User: How does this starting minibinder sit on its target, a phospholipase D-like domain-containing protein from Bacillales?

Target: MSNRIIRSFGGSTVLRDYLVSLFVAEAMNPSPELYLISPFLSNSPLIENRNNQYTDVFPLIKSKTIYLSDILSTLAWKGVSVRVICDNDRDETKPLIDALYHQVKFRKLEQNHDKGLVSNNVFVHGSMNFTYSGIYLNKESLRTTTELSEINEALISFRQRWEESKII

Starting design: DDDADDLEKKFKEKLKRLEKIFKDLYEKLAKNLQKLKEEDDDDVDSEAFLENQEEIFDVAMKKYVKRAKEFLKEAKEEDDD

In silico complex, binder last:
């Protein structure tokens, strides 16, 4: 079974590399819905695109650097219902919300400490916030699974948290 | 027909480009895992991490190819009508 624990340490780009793989795969096989829960959230750079080599994956993005907002925007454009639970009072989060407000739904949930991402294709959870420091600087661990039973359980749980959350 | 053949050719070329993207991402992850392993003996499961990434890519590519084949079949059927 695909219940895997992935760990990284500061100074490594392993978490970024895994997230890029996950998002590229998601863009090629879009889910009906995707939930991202991260109390702290920022618009982190994820992909170097200097030669436009990602045009087939992110067709509307021509910039030299592809950011989290570009990825989420692409998924929404492909028909994914993208739903984000975060703390909207953070200065680093406001630019991401402003960039995506018309395409992506943002809510907040009080006293939430969970961090994760789930679609119909994958469930990722662990210690990492989706911030520059979480992806690039901190010592973090992620657990990931492609098992349908585990994905479905996570989707049920994240849908419940979405229903309990407040519109931003 | 020529239009359906052109569409299939464009799909095959796009598939090759996507396969290169996945290969490059796999190689980048493998390289960075090797660097992490050299700096920290506690990261012992690099192969499981790469296998997880391969599984994610394999599923995505298979479903992408399936959808593209269904699209090409529909395009040929519309030409016959």
């Amino acid at each position: 079974m695909s219940n895997r624990i992935i760990r990284s340490f500061g100074g490594s780009t392993v978490l970024r590399d895994y997230l890029v793989s996950l998002f590229v795969a998601e863009a090629m096989n879009p889910s009906p819905e995707l939930y991202l829960i991260s109390p702290f959230l920022s618009n982190s750079p994820l992909i170097e695109n200097r030669n436009n080599q990602y045009t087939d994956v992110f067709p509307l993005i021509k910039s030299k650097t592809i950011y989290l907002s570009d990825i989420l925007s692409t998924l929404a454009w492909k028909g994914v219902s993208v739903r984000v639970i975060c703390d909207n009072d953070r200065d680093e989060t406001k630019p991401l919300i402003d960039a995506l407000y018309h395409q992506v739904k943002f809510r907040k949930l009080e006293q939430n400490h969970d961090k994760g991402l789930v679609s119909n294709n994958v469930f990722v959870h662990g210690s990492m916030n989706f911030t520059y420091s979480g992806i690039y600087l901190n010592k973090e661990s992620l657990r990931t699974t492609t098992e349908l039973s585990e994905i479905n359980e996570a989707l049920i749980s994240f849908r419940q948290r979405w229903e309990e959350s407040k519109i931003i | 027909d020529d239009d359906a053949d052109d569409l299939e050719k464009k799909f095959k070329e796009k598939l090759k480009r996507l396969e290169k993207i996945f290969k490059d991402l796999y190689e980048k992850l493998a390289k960075n895992l090797q660097k992490l392993k050299e700096e920290d003996d506690d990261d012992v499961d690099s192969e499981a991490f790469l296998e997880n990434q391969e599984e994610i890519f394999d599923v995505a590519m298979k479903k992408y190819v399936k959808r593209a084949k269904e699209f090409l079949k529909e395009a040929k059927e519309e030409d016959d009508d």

Reply: It lays two helices across the surface. The first runs from target Asp56 and Tyr54 past Val24 to Asp17 and Val14. The second returns from target Arg4 and Tyr18 past Ala25 to Met28 and Asn29. All structures and outcomes here are computed, and none is measured.

User: The first round is Leu25→Met/Lys28→Leu. Binder Leu25 touches target Val20 and Val24, while Lys28 lies against target Asp17, near the similarly charged Arg16. What happens?

Reply: The pair is predicted to be harmless but no gain, so the start remains the current lead. Met25 adds target Ser21, and Leu28 keeps its Asp17 contact without the charge. That repulsion may matter little.

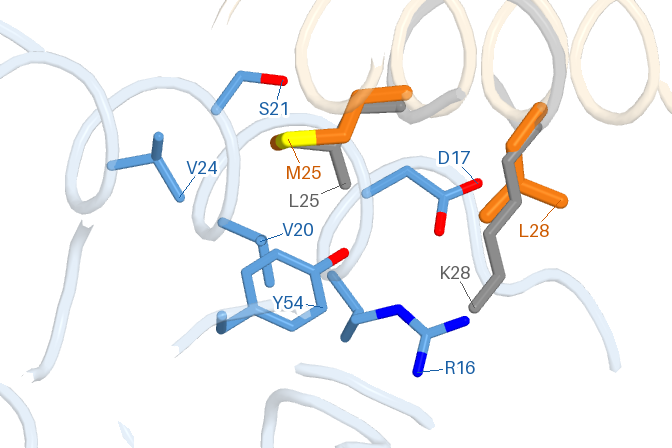
Leu25→Met/Lys28→Leu, with old side chains in gray, new ones in orange, and target residues including Arg16, Asp17 and Val24 in blue. Dashes in these pictures mark polar contacts in a single prediction; the text counts only contacts that most of the models share.

User: What about Leu36→Val/Ala60→Phe? The old residues touch target Val14 and Ala25, respectively.

Reply: This is predicted to be very harmful. Val36 meets target Phe9 instead, and Phe60 extends to target Asn121 and Val122. Binder Glu55 and Phe57 lose contacts, suggesting that the bulky ring displaces the second helix.

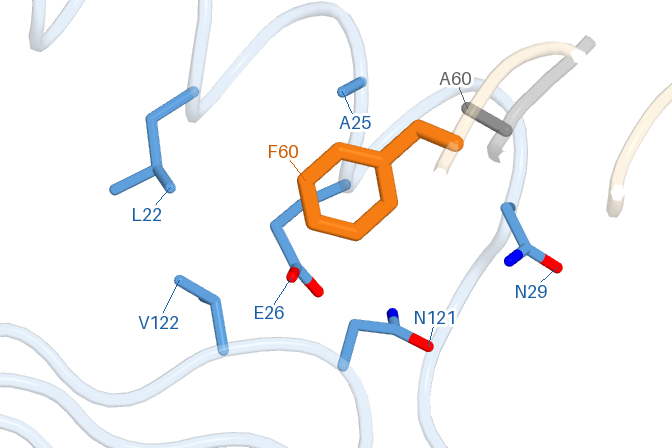
Ala60→Phe beside target Ala25, Asn121 and Val122.

User: And Ile21→Leu/Phe49→Val? Ile21 rests on target Tyr54, and Phe49 on target Ile6 and Tyr18.

Reply: Together they are predicted to be helpful, and both enter the current lead. Leu21 keeps target Tyr54, Val49 keeps only Ile6, and binder Asn52 now nestles against target Tyr18. Removing the ring may let that end settle, though neither replacement is tested alone.

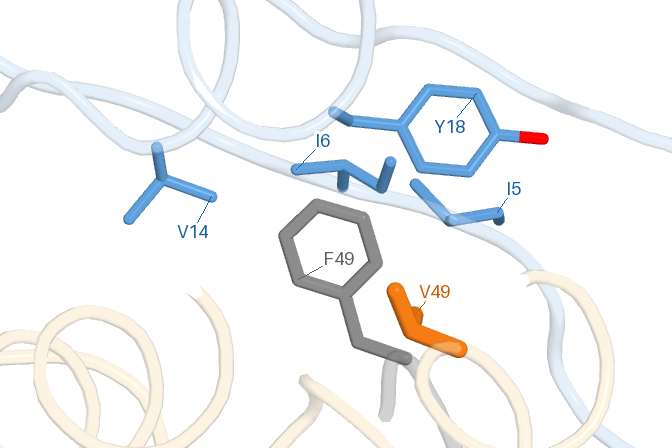
Phe49→Val near target Ile6, Val14 and Tyr18.

User: Next is Leu21→Glu/Asp45→Glu. Leu21 touches target Tyr54, while Asp45, in the binder's loop, has no lasting partner.

Reply: That combination is predicted to be strongly harmful. Glu45 reaches target Ile5, and Glu21 stays on target Tyr54 but sits near Asp56. Repulsion between those neighboring acids is a likely cause.

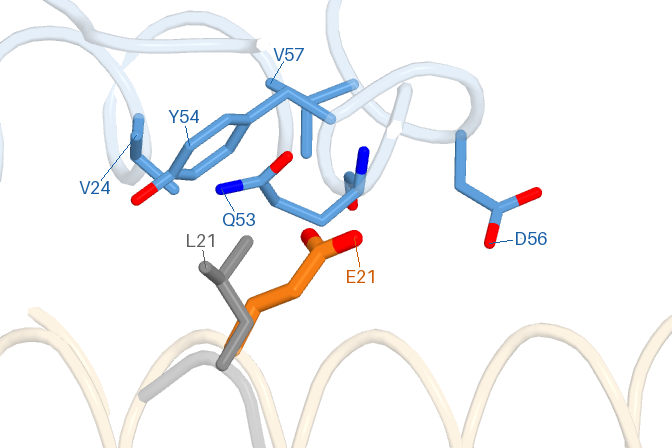
Leu21→Glu beside target Tyr54 and Asp56.

User: How about Lys14→Leu/Arg17→Ser/Phe22→Leu/Leu25→His? Lys14 touches target Asp56, Arg17 forms a salt bridge with it, and the other two cover target Val24.

Reply: The set is predicted to be harmful. Leu14 still touches target Asp56, but Ser17 offers it only a hydrogen bond. Leu22 shifts to target Met28, while His25 meets Val20 and hydrogen-bonds to Tyr54. Uncovering Val24 and losing the salt bridge probably outweigh these gains.

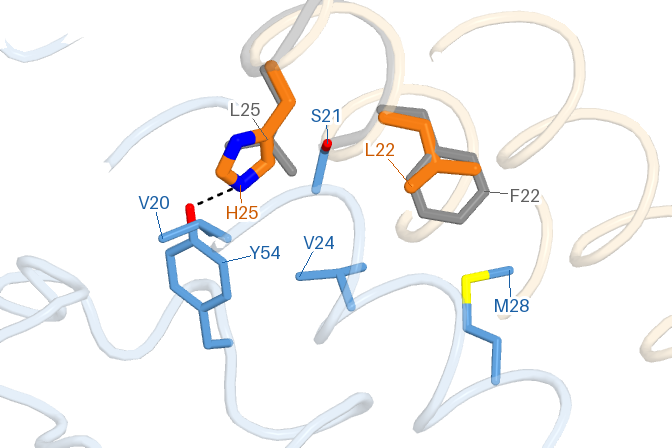
Leu25→His/Phe22→Leu around target Val20, Val24, Met28 and Tyr54.

User: What of Leu25→Val/Asn52→Val? Leu25 sits on target Val24, and Asn52 hydrogen-bonds to target Tyr18 and touches Thr144.

Reply: These are predicted to be harmful. Val25 trades target Val24 for Ser21, while Val52 leans on target Arg4 and Tyr18 without the hydrogen bond. Valine may lack reach at the first site and polarity at the second.

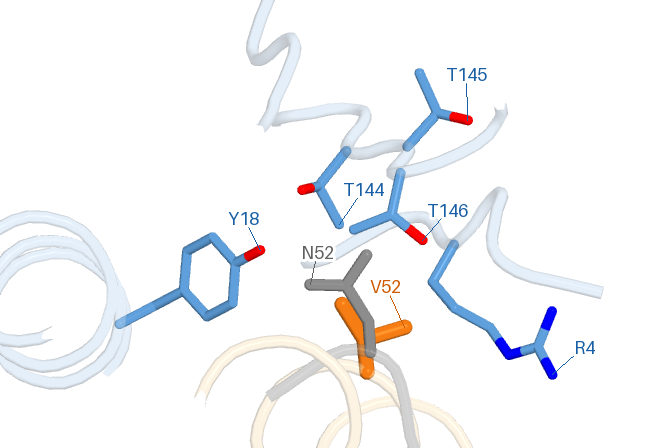
Asn52→Val among target Arg4, Tyr18 and Thr144.

User: And Leu21→Met/Arg67→Ile? Leu21 contacts target Tyr54, and Arg67 hydrogen-bonds to the backbone of target Met28.

Reply: This round is predicted to be very harmful. Met21 adds target Val57, but Ile67 finds no stable partner. Losing the backbone bond may loosen that end of the helix, although methionine could share the blame.

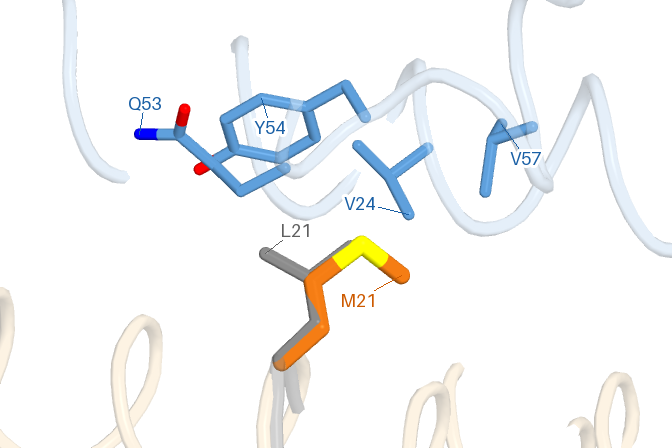
Leu21→Met near target Tyr54 and Val57.

User: Consider Leu29→Lys/Asp43→Glu/Asn52→Arg/Val59→Ile. Leu29 grazes target Val14, Asp17 and Tyr18, Asp43 touches target Arg7, Asn52 holds target Tyr18 and Thr144, and Val59 brushes target Asn29.

Reply: The combination is predicted to be harmful. Lys29 hydrogen-bonds to target Asp17 and Ser21, and Arg52 to target Ser2 and Asn3. Glu43 meets target Phe9, and Ile59 meets Thr146. However, binder Leu18, Leu25 and Lys28 lose contacts, so the new bonds may come at the expense of the first helix's fit.

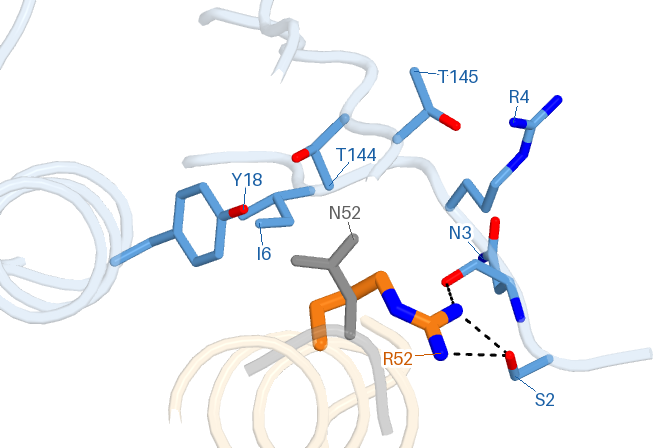
Asn52→Arg with target Ser2, Asn3, Arg4 and Tyr18.

User: What follows from Lys14→Asn/Leu21→Asn/Leu25→Met/Val49→Ile? In order, the old residues touch target Asp56, Tyr54, Val24 and Ile6.

Reply: They are predicted to be harmful as a group. Asn14 hydrogen-bonds to target Asp56, and Asn21 to the backbone of target Gln53. Met25 adds target Val20 and Ser21, and Ile49 keeps Ile6. Since Met25 is tolerated earlier, a plausible suspect is polar Asn21 against the target's Tyr54 ring.

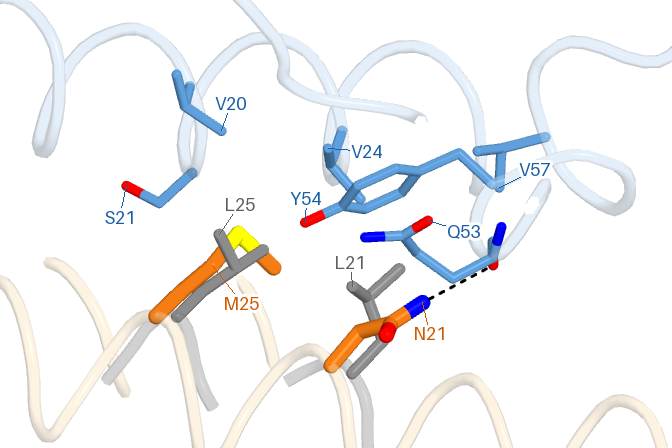
Leu25→Met/Leu21→Asn near target Val24, Gln53 and Tyr54.

User: And Asp41→Lys/Val59→Ile, where the old residues only skim target Arg7 and Asn29?

Reply: This pair is predicted to be harmful. The new side chains just brush target Phe9 and Thr146. Other contacts come and go without clearly explaining the result.

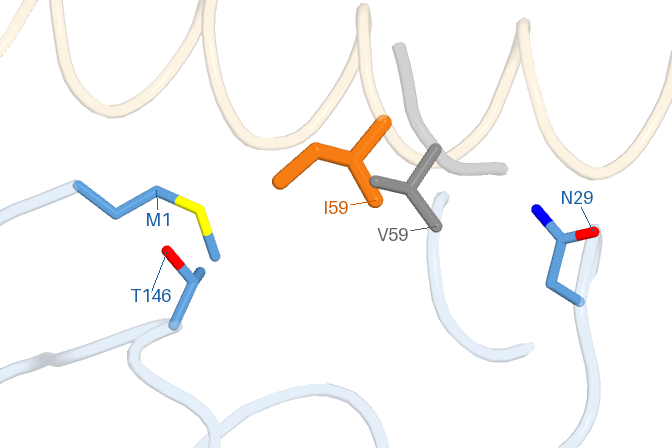
Val59→Ile near target Asn29 and Thr146.

User: Next comes Leu25→Lys/Leu33→Gln/Asn52→His/Ala60→Glu. Their present target partners include Val24, Val14, Tyr18 and Ala25, respectively.

Reply: The set is predicted to be severely harmful. The binder cannot be placed reliably, so its new contacts are unknown. Putting charged or polar groups at three nonpolar contact sites plausibly disrupts the interface.

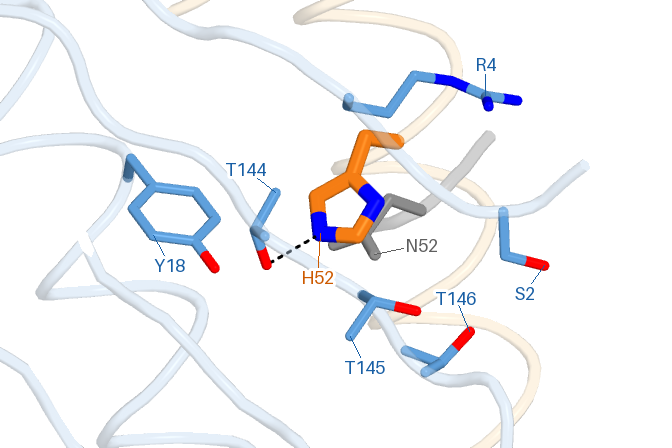
Asn52→His with target Arg4, Tyr18 and Thr144.

User: How about Lys14→Ser/Asn32→Ser/Asp41→Phe/Asn52→Gln? Lys14 touches target Asp56, and Asp41 grazes Arg7. Asn32 hydrogen-bonds to target Thr13 and Asp17, and Asn52 to Tyr18.

Reply: These are predicted to be helpful, and all four join the current lead. Ser14 hydrogen-bonds to target Asp56, Ser32 keeps both partners and adds target Val14, and Phe41 has no settled contact. Gln52 leaves target Tyr18 to hydrogen-bond with Arg4 and Thr144 and lie along Thr145 and Thr146. Its longer, neutral amide may suit these target strands, but the credit belongs to the group.

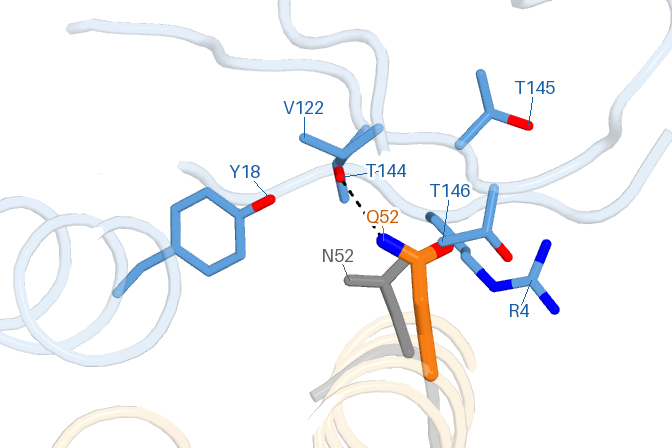
Asn52→Gln among target Arg4, Thr144, Thr145 and Thr146.

User: What about Asp1→Ser/Lys20→Val? Neither old residue consistently touches the target.

Reply: The change is predicted to be harmless, with no real gain, and is not kept. Neither new residue engages the target, which probably explains the indifference.

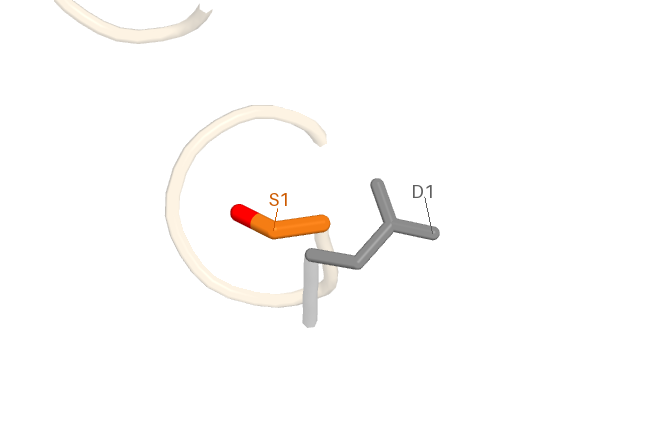
Asp1→Ser, with no target residue near enough to draw.

User: And Leu18→Glu/Leu21→Met? Leu18 lies against target Met28 and Asp56, and Leu21 against Tyr54.

Reply: This is predicted to be very harmful. Glu18 keeps those neighbors but brings negative charge beside target Asp56, echoing Glu21. Met21 adds target Val24 and Val57, yet both rounds containing it fare badly, so repulsion may not be the whole explanation.

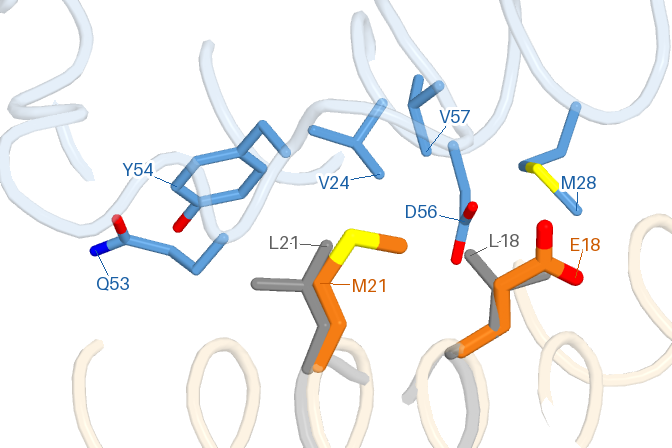
Leu18→Glu/Leu21→Met beside target Met28, Tyr54 and Asp56.

User: What does Leu25→Tyr/Tyr64→Ile do? Leu25 now touches target Val20, Val24 and Tyr54, and Tyr64 touches target Met28.

Reply: It is predicted to be strongly harmful. Tyr25 lies on target Ser21 and Val24, and Ile64 keeps Met28. Binder Phe22 loses both target Val24 and Met28, suggesting that the new ring crowds it out.

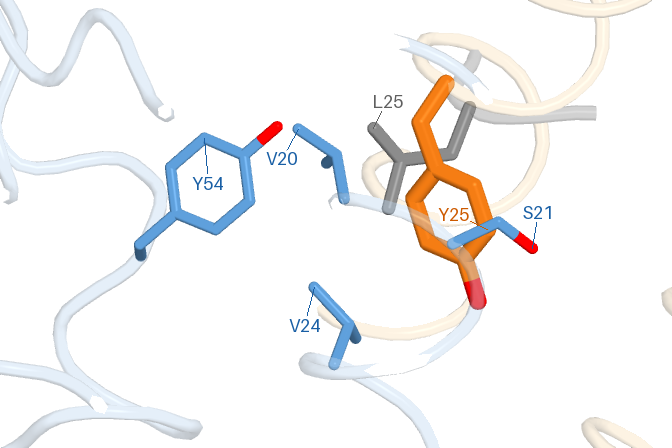
Leu25→Tyr near target Val20, Ser21, Val24 and Tyr54.

User: And Arg17→Lys/Ser32→Glu? Arg17 pairs with target Asp56, while Ser32 hydrogen-bonds to target Thr13 and Asp17.

Reply: The two are predicted to be harmful. Lys17 preserves the salt bridge. Glu32 swaps serine's bonds for one to target Ser12 and sits near the negative Asp17, making it the likelier cause.

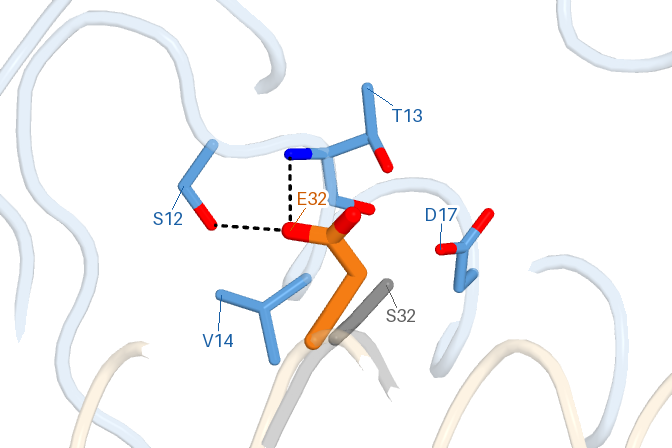
Ser32→Glu beside target Ser12, Thr13 and Asp17.

User: Consider Val49→Ile/Ala60→Tyr/Lys63→His/Arg67→Met. Val49 touches target Arg4, Ile6 and Tyr18. Ala60 and Arg67 engage target Met28, and Lys63 meets Asn29.

Reply: This round is predicted to be harmful. Ile49 loses target Tyr18, while Tyr60 adds Ala25 and a hydrogen bond to Asn29. His63 and Met67 both disengage, and the larger residue at binder position 60 apparently cannot compensate.

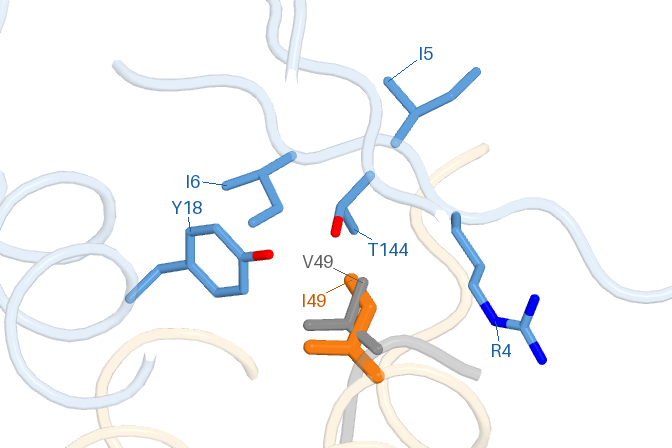
Val49→Ile near target Arg4, Ile6 and Tyr18.

User: What about Leu36→Ser/Ser46→Pro? Leu36 rests on target Phe9 and Val14, while Ser46 has no regular partner.

Reply: The pair is predicted to be helpful and is carried forward. Ser36 hydrogen-bonds to the backbone of target Arg7, and binder Leu33 gains target Ile6. Pro46 stays off the target but may steady the start of the second helix, where proline often fits.

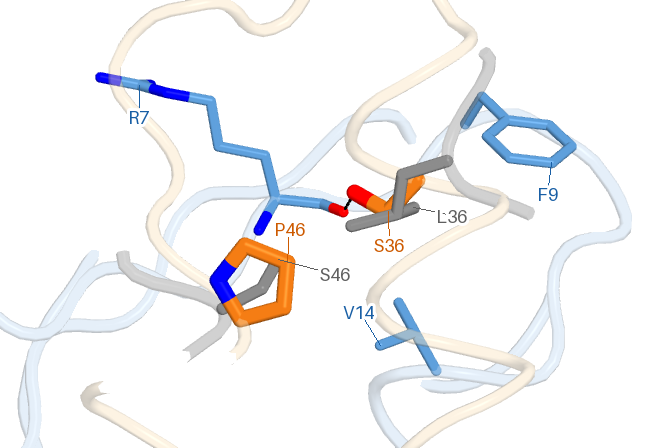
Leu36→Ser/Ser46→Pro with target Arg7, Phe9 and Val14.

User: Which design comes out best, and what does this target want?

Reply: That latest lead is best, and it is predicted to be far better than the start. It carries Lys14→Ser/Ile21→Leu/Asn32→Ser/Leu36→Ser/Asp41→Phe/Ser46→Pro/Phe49→Val/Asn52→Gln.

Final design: DDDADDLEKKFKESLKRLEKLFKDLYEKLAKSLQKSKEEDFDDVDPEAVLEQQEEIFDVAMKKYVKRAKEFLKEAKEEDDD

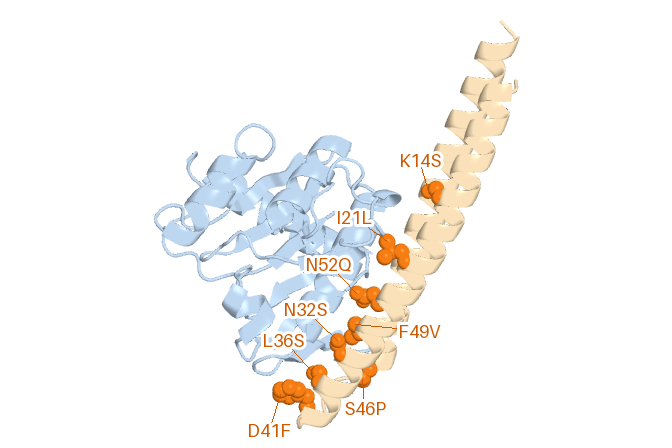
The final complex, with the target pale blue, the binder pale orange, and side chains that differ from the start as orange spheres.

The predictions favor a nonpolar patch of binder Leu18, Leu21, Phe22 and Leu25 over target Val20, Val24, Met28 and Tyr54. On the second helix, they favor compact Val49 and Ala60, with aromatic Phe57 and Tyr64 against target Ala25 and Met28.

Around these, they favor well-matched polar groups: Ser14 and Arg17 at target Asp56, Ser32 at target Thr13 and Asp17, and Gln52 at target Arg4 and Thr144. Binder Ser36 and Arg67 hold the target's backbone at Arg7 and Met28.

They disfavor acids near target Asp56 or Asp17, larger residues at binder position 60, rings, charge or shorter reach at 25, and giving up Leu21 or Arg67. Because the replacements come in groups, each preference is an inference, and added contacts alone do not promise a better predicted fit.